Recognition of a Pseudomonas phage tail protein by a nanobody

The surface that the nanobody covered on this Pseudomonas phage tail protein consisted of loops and short stretches of helix. One loop offered an aromatic ring and polar amides, another was rich in charge, and the helices added small hydrophobic side chains and glutamates. All structures and binding effects described here were predicted by computation rather than measured.

Target sequence: MNFPVYAKVGENFQQVGGDCPSGYILMVGARPEDDRAAEYVAMADGTWAIDPMIAYRAAVEIETAWRSAELLVVADQLLRIEDGDPAALSGNDRQWRDYRIQLRAWAEGADHFPDAAYRPVRPVAA

Starting nanobody: DVQLQESGGGLVQAGGSLRLSCAASGSISRFNLLGWWRQAPGKEREFVARISKRGLTSLADSVKGRFTISIDSAENTLALQMNRLKPEDTAVYYCFAERSEQYWGQGTQVTVSS

Predicted structure:
Amino acid sequence: MNFPVYAKVGENFQQVGGDCPSGYILMVGARPEDDRAAEYVAMADGTWAIDPMIAYRAAVEIETAWRSAELLVVADQLLRIEDGDPAALSGNDRQWRDYRIQLRAWAEGADHFPDAAYRPVRPVAA
Amino acid sequence: DVQLQESGGGLVQAGGSLRLSCAASGSISRFNLLGWWRQAPGKEREFVARISKRGLTSLADSVKGRFTISIDSAENTLALQMNRLKPEDTAVYYCFAERSEQYWGQGTQVTVSS
């Protein structure tokens, strides 16, 4: 069953069904169903579009969180390598330390940040 | 059908903390958006926080720095950690989930006394 979709221009939330709330408009259709759902806003013409500012802030948040988690992985790896732990991932001490330097630089102001396609890459082989 | 059930609400003094949980009757990972909204008596329901499938979080300006939204995949729950609570945070808090359809919980009362 297809219900009408209402939204307030400039906002992400959509009301599905019911009567149109004050200040809302009837949308042409539902907000796209994808992993970027939080980045769409309602446009005055009734369509949904990615808001570049929201998309940028979202990407920064994702990349910052990913970087923080990776720094913990590096810290554990360097200890495992020092211990001679056979469970250590591929790569030697120097390679993991170089990766850590790259991760620390992966922040606002860095080339291509926050484009996930340009993330620093873990050592693959020693 | 998706069933959402909130828990963790209650009475707390200003400056205190509460952790709300929302249990889902299906895999919570299938939703593109999960979130929390709140409604005080006589007021419109207002956005509090949302988290996307990619892990992107958004919070209302009024709660930034005080509230944290998270997903516990192992427990199949959505959580809202509320710190430094203020009397103006008093409301019924609703769990929200969306894929192609929208689902709302029944709400849990949060009361912050001065």

Residues are numbered sequentially along each chain, without an antibody scheme. Every swap was made in the nanobody, and each mutant was built from and compared with the reference, the best design up to that point.

1. F96I+E98L was predicted to weaken binding, and the mutant could not be placed reliably. In CDR3, Phe96 had rested against target Phe13, while Glu98 had formed a hydrogen bond with target Gln14 and a salt bridge with Arg31. Losing the ring, the charge or both could have been responsible.

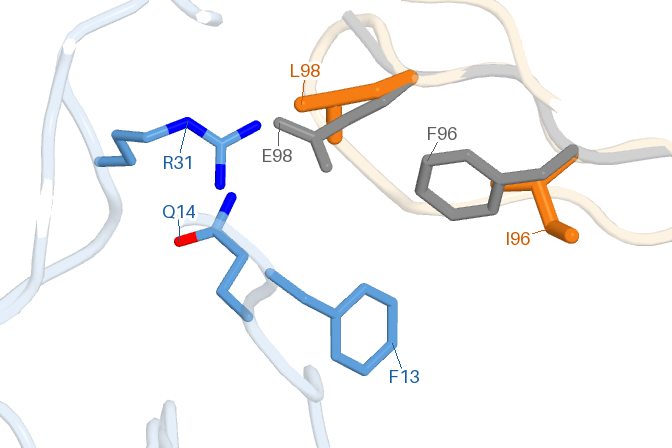
F96I+E98L laid onto the earlier pose near target Phe13, Gln14 and Arg31, with old side chains gray, new ones orange and target residues blue. In every panel, a dashed line is a polar contact in that particular model; the text goes by what most predictions agree on, which may be fewer bonds.

2. With N32F+E101L, the modelled interface improved, and this mutant became the reference. Asn32 in CDR1 had only grazed target Glu33, Asp34 and Ala37, whereas Phe32 lay against the first two. Nanobody Ser100 also gained a backbone hydrogen bond to Glu33. Position 101 in CDR3 made no stable contact before or after, but removing its charge near an acidic surface may have contributed, so neither swap could take sole credit.

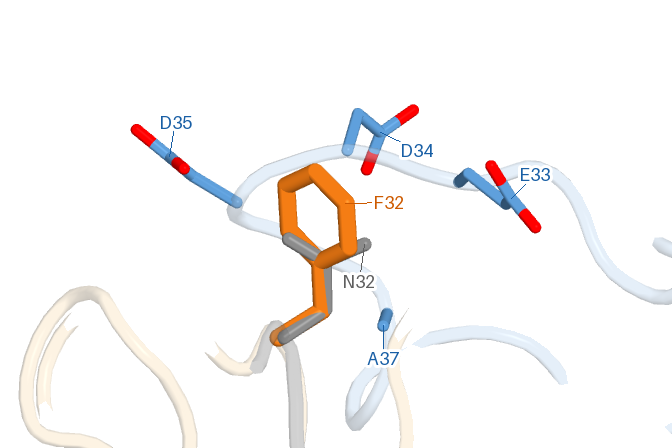
N32F beside target Glu33, Asp34, Asp35 and Ala37.

3. R54D was expected to hurt greatly and left the binding position uncertain. Arg54 in CDR2 had touched target Asp35, Arg36 and Ile62 and formed a salt bridge with Glu39. Although the swap removed a like-charge pairing with Arg36, it presumably traded attraction for repulsion among the acids.

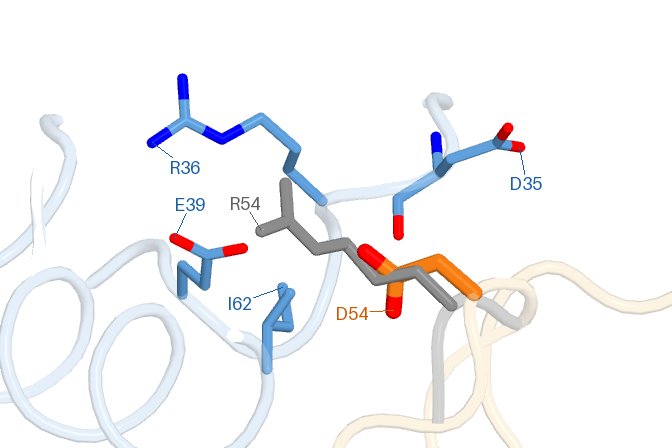
R54D with target Asp35, Arg36, Glu39 and Ile62.

4. Predicted affinity was much lower for L33H, which had no dependable placement. Leu33 in CDR1 had covered target Ala37 and Ala38, whose methyl groups probably suited an aliphatic partner better than a polar ring.

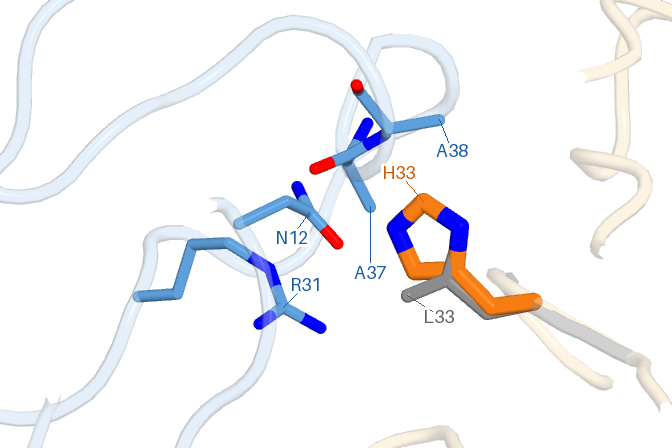
L33H laid onto the earlier pose near target Asn12, Arg31, Ala37 and Ala38.

5. R50S+Q102H was predicted to diminish binding, and its orientation was unresolved. Arg50 in CDR2 had leaned on target Asn12, and Gln102 in CDR3 had hydrogen-bonded to the backbone of target Gln14. Serine lacked arginine's reach and histidine changed the bonding geometry, but their effects could not be separated.

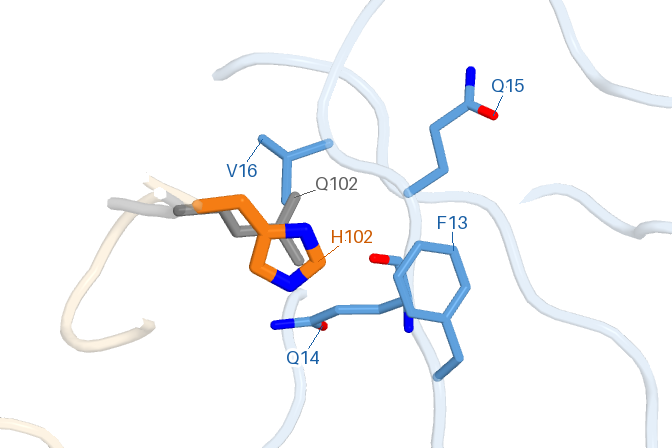
Q102H beside target Phe13, Gln14, Gln15 and Val16.

6. S52T made the modelled interface deteriorate sharply, with no trustworthy arrangement of the two chains. Ser52 in CDR2 had merely brushed target Asp35 and Ala38. Such light contacts did not explain why one added methyl group cost so much.

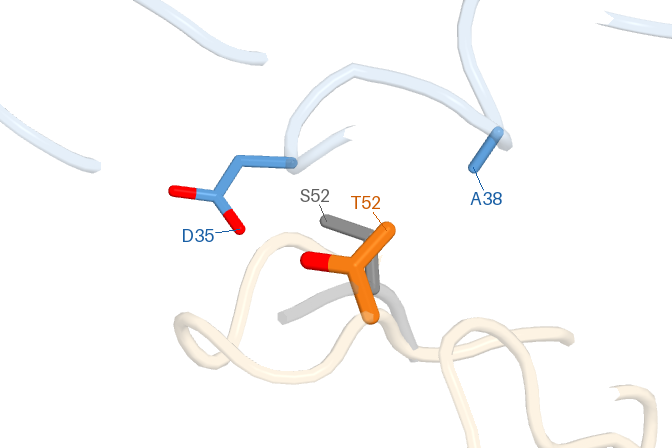
S52T near target Asp35 and Ala38.

7. F32K+S52N was predicted to weaken binding greatly, and the complex was poorly defined. It removed the ring lying against target Glu33 and Asp34 and again replaced the small Ser52. Lysine might have complemented those acids, but any benefit was not apparent in this pairing.

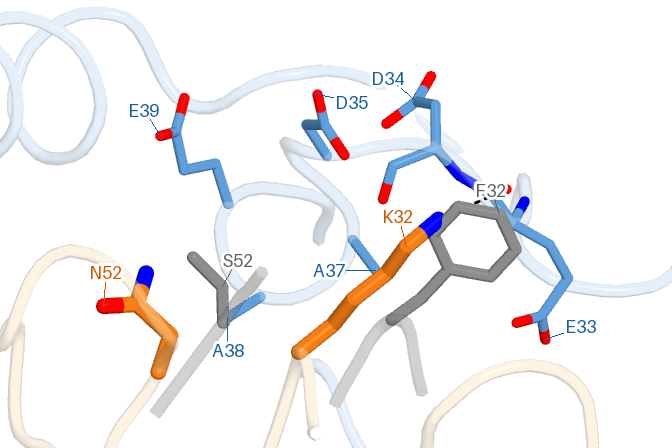
F32K+S52N with target Glu33, Asp34, Asp35, Ala37, Ala38 and Glu39.

8. For E98Q, predicted affinity was far lower, and no placement was convincing. Glutamine kept glutamate's shape and could in principle still hydrogen-bond to target Gln14, but it could not form the salt bridge with Arg31. This pointed to the charge as important.

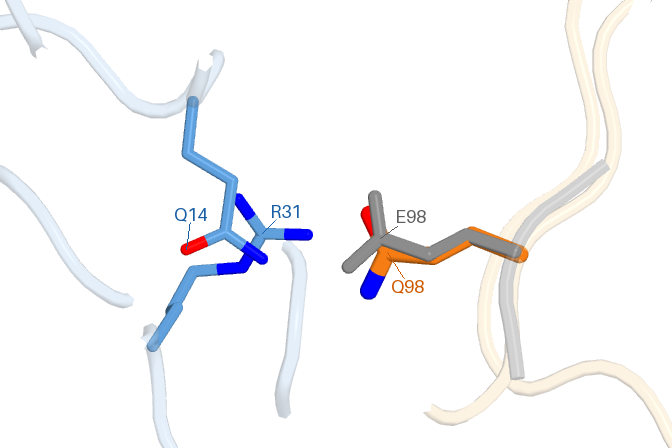
E98Q laid onto the earlier pose near target Gln14 and Arg31.

9. S52Y was expected to hurt, and the mutant's position on the target was doubtful. Serine's spot near target Asp35 and Ala38 may have offered little room. Yet bulky tyrosine fared less badly than threonine, so size alone was not the explanation.

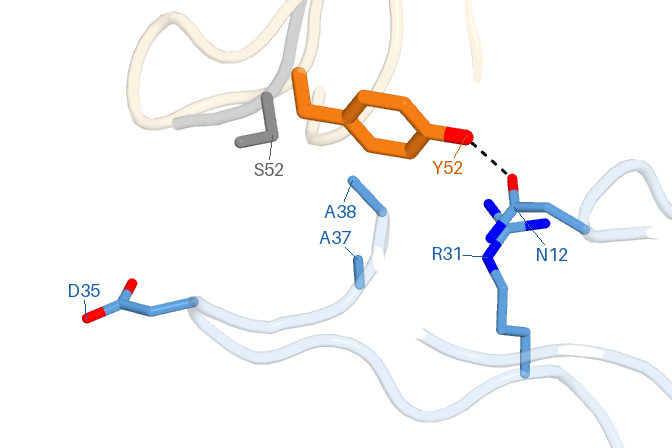
S52Y among target Asn12, Arg31, Asp35, Ala37 and Ala38.

10. R54F was predicted to diminish binding severely and gave no reliable complex. A ring could offer hydrophobic surface to target Ile62, but apparently this was no substitute for arginine's flexible reach and its salt bridge with Glu39.

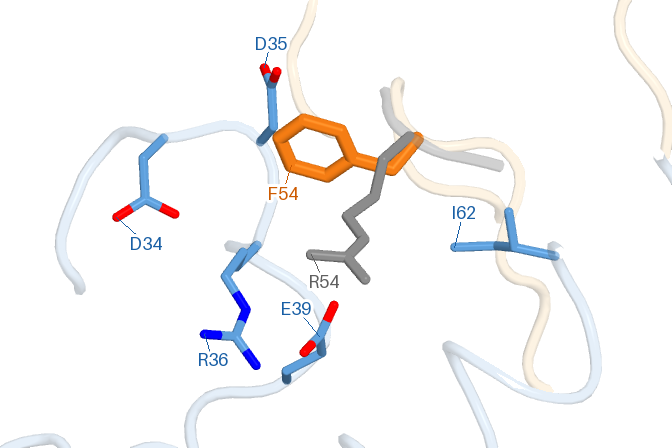
R54F laid onto the earlier pose near target Asp34, Asp35, Arg36, Glu39 and Ile62.

11. The modelled interface deteriorated with R54T, which also could not be positioned with confidence. Short, neutral threonine cost less than aspartate or phenylalanine. All three lacked a positive charge to pair with target Glu39, a plausible common cause of their losses.

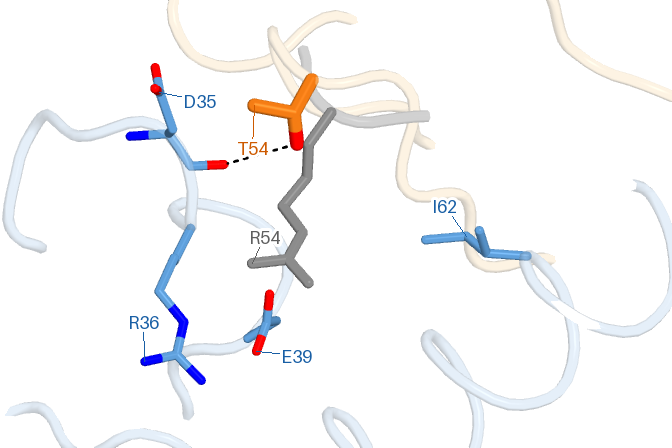
R54T with target Asp35, Arg36, Glu39 and Ile62.

12. T57V left predicted affinity about the same, and the reference was retained. Thr57 in CDR2 had bonded to target Glu61 through both backbone and side chain, whereas valine hardly reached it. The backbone bond from nanobody Ser100 to target Glu33 also disappeared. These bonds seemingly added little net stability.

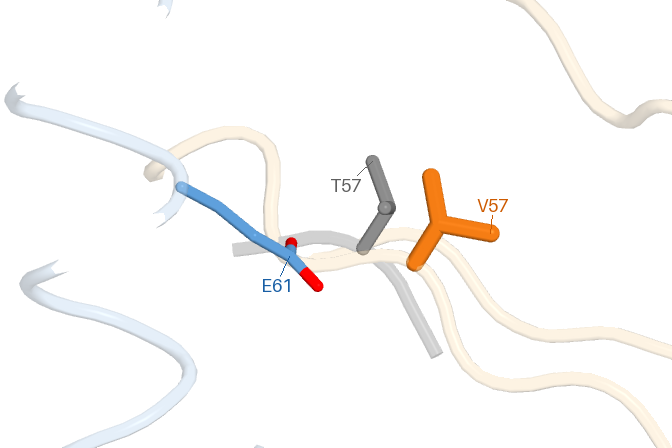
T57V beside target Glu61.

13. Q102N was predicted to boost binding greatly and was carried forward. Gln102 had hydrogen-bonded to the backbone of target Gln14. Asn102 bonded to the backbones of both Gln14 and Val16 and nestled against Val16. Shortening the side chain by one methylene apparently aligned the amide with two partners.

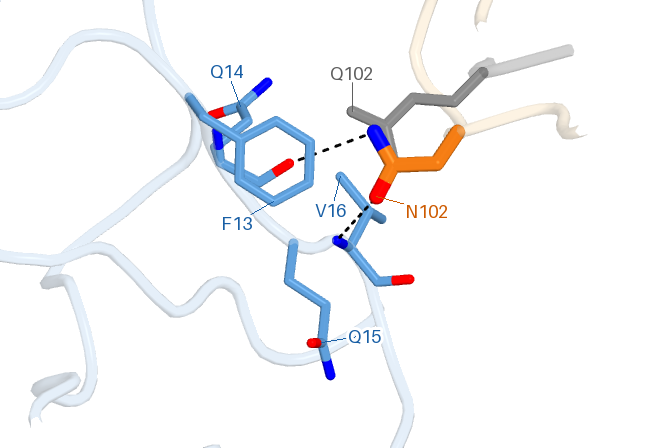
Q102N beside target Phe13, Gln14, Gln15 and Val16.

14. L56V was predicted to strengthen binding and joined the reference. Leu56 in CDR2 had contacted target Ala58, while Val56 met both Ala58 and Ile62, and the neighboring Thr57 regained a backbone hydrogen bond to target Glu61 seen in earlier models. The compact side chain probably let this loop sit more snugly on the helix.

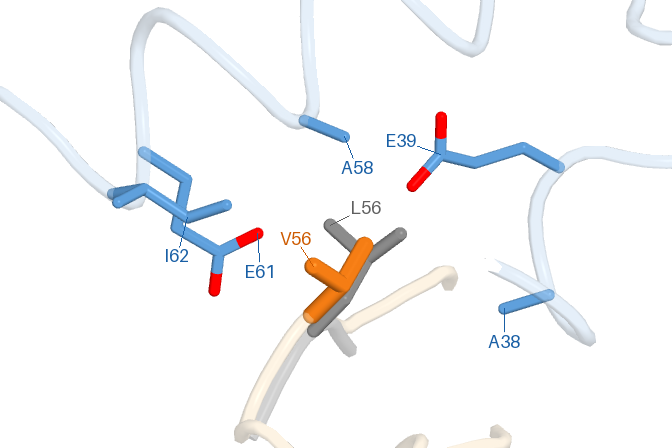
L56V with target Ala38, Glu39, Ala58, Glu61 and Ile62.

15. F32L+V56G was expected to hurt substantially. Leu32 kept contact with target Glu33 but lost Asp34, and Gly56 only skimmed target Ala58, Glu61 and Ile62. Both sites gave up packing, and glycine may have loosened CDR2, though the share of each swap was unknown.

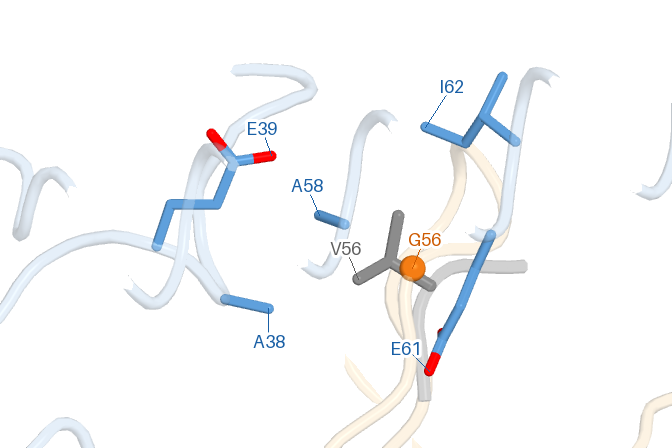
V56G with target Ala38, Glu39, Ala58, Glu61 and Ile62.

16. E98T lowered predicted affinity. Threonine lost the hydrogen bond to target Gln14 and the salt bridge with Arg31, which it scarcely reached. Nanobody Ser100 lost its bonds to target Glu33, and Asn102 its bond to Val16, although Leu101 gained contact with Val16. Glu98 thus seemed to help hold CDR3 in place.

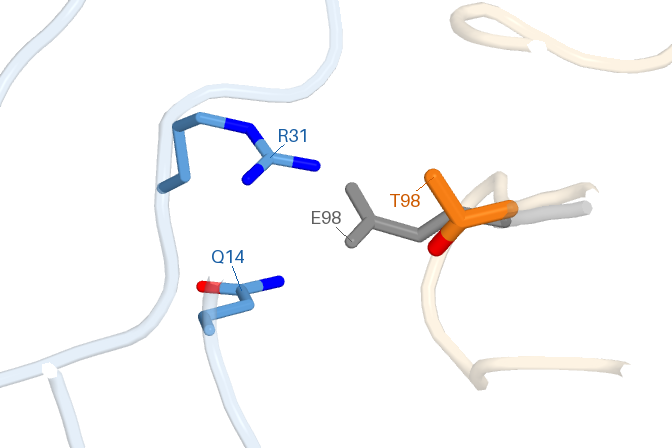
E98T near target Gln14 and Arg31.

17. With S100K, the modelled interface was essentially unchanged in quality, and the swap was not kept. Ser100 in CDR3 had bonded to target Glu33 through backbone and side chain. Lysine retained only the backbone bond and formed no salt bridge, suggesting that the side chain mattered little.

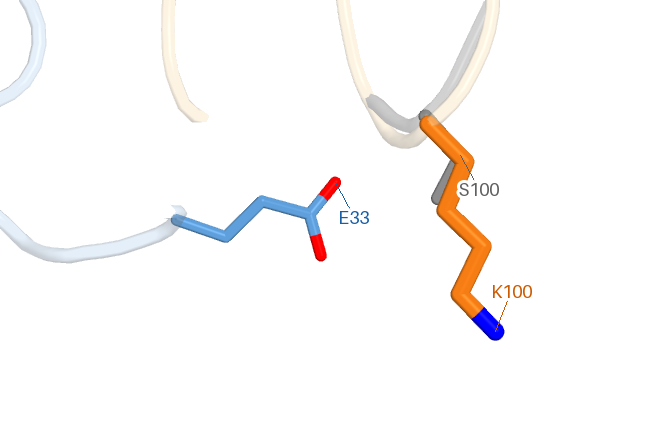
S100K beside target Glu33.

18. N102I was predicted to weaken binding greatly. Isoleucine touched target Phe13, Gln14 and Val16 but lost both hydrogen bonds to the target backbone, and nanobody Phe96 lost its contact with Phe13. Hydrophobic contact apparently could not replace a well-placed amide.

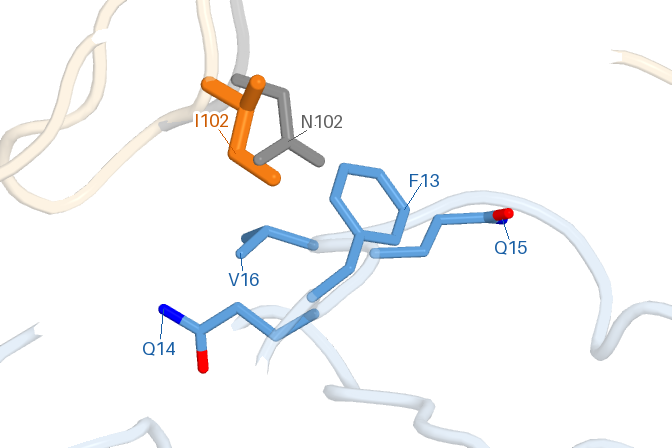
N102I beside target Phe13, Gln14, Gln15 and Val16.

19. F32Y was expected neither to help nor to hurt appreciably, so Phe32 stayed. Tyrosine lay against target Glu33 and Asp34 just as phenylalanine had, and its hydroxyl added no new bond.

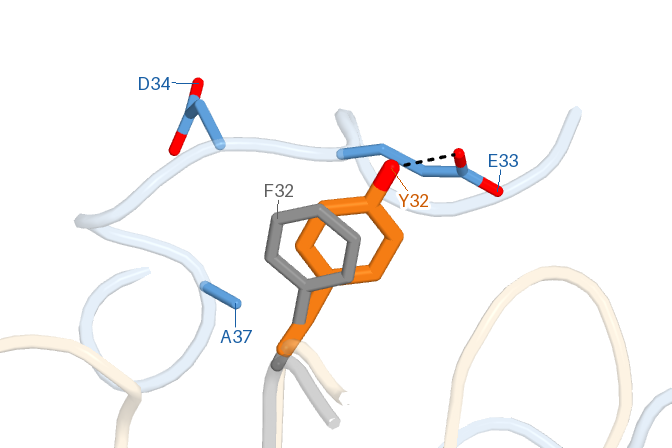
F32Y near target Glu33, Asp34 and Ala37.

The best design was the mutant from step 14, carrying N32F+L56V+E101L+Q102N. Its predicted affinity was far higher than that of the starting nanobody, and its interface was modelled with confidence.

Final nanobody: DVQLQESGGGLVQAGGSLRLSCAASGSISRFFLLGWWRQAPGKEREFVARISKRGVTSLADSVKGRFTISIDSAENTLALQMNRLKPEDTAVYYCFAERSLNYWGQGTQVTVSS

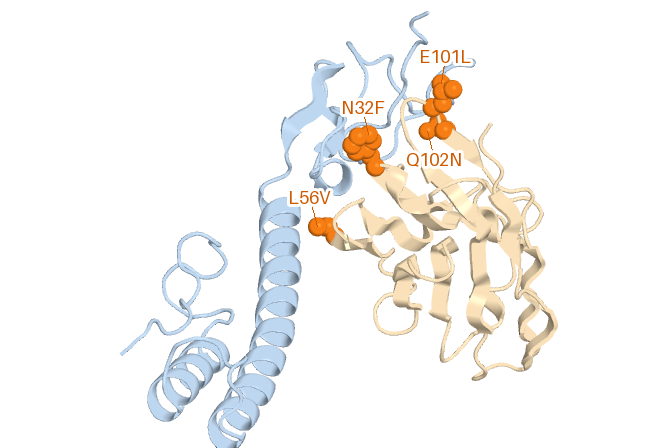
The final complex, with the target pale blue, the nanobody pale orange and side chains differing from the start as orange spheres.

The predictions favored a binder with two complementary charges, Arg54 facing target Glu39 and Glu98 facing target Arg31 and Gln14. They favored a short amide at position 102 for the backbone of target Gln14 and Val16, and aliphatic side chains on the helices: Leu33 on target Ala37 and Ala38, and Val56 on Ala58 and Ile62. Either phenylalanine or tyrosine served at position 32, over target Glu33 and Asp34. Nanobody Trp37, Phe96 and Trp104 surrounded target Phe13, Arg50 bonded to Asn12, and Leu101 reached Phe3, although none of these was tested alone.

Positions 57 and 100 tolerated the swaps tried. The predictions argued against removing either anchoring charge, enlarging Ser52, putting histidine at position 33, or exchanging the amide at position 102 for a hydrophobic side chain.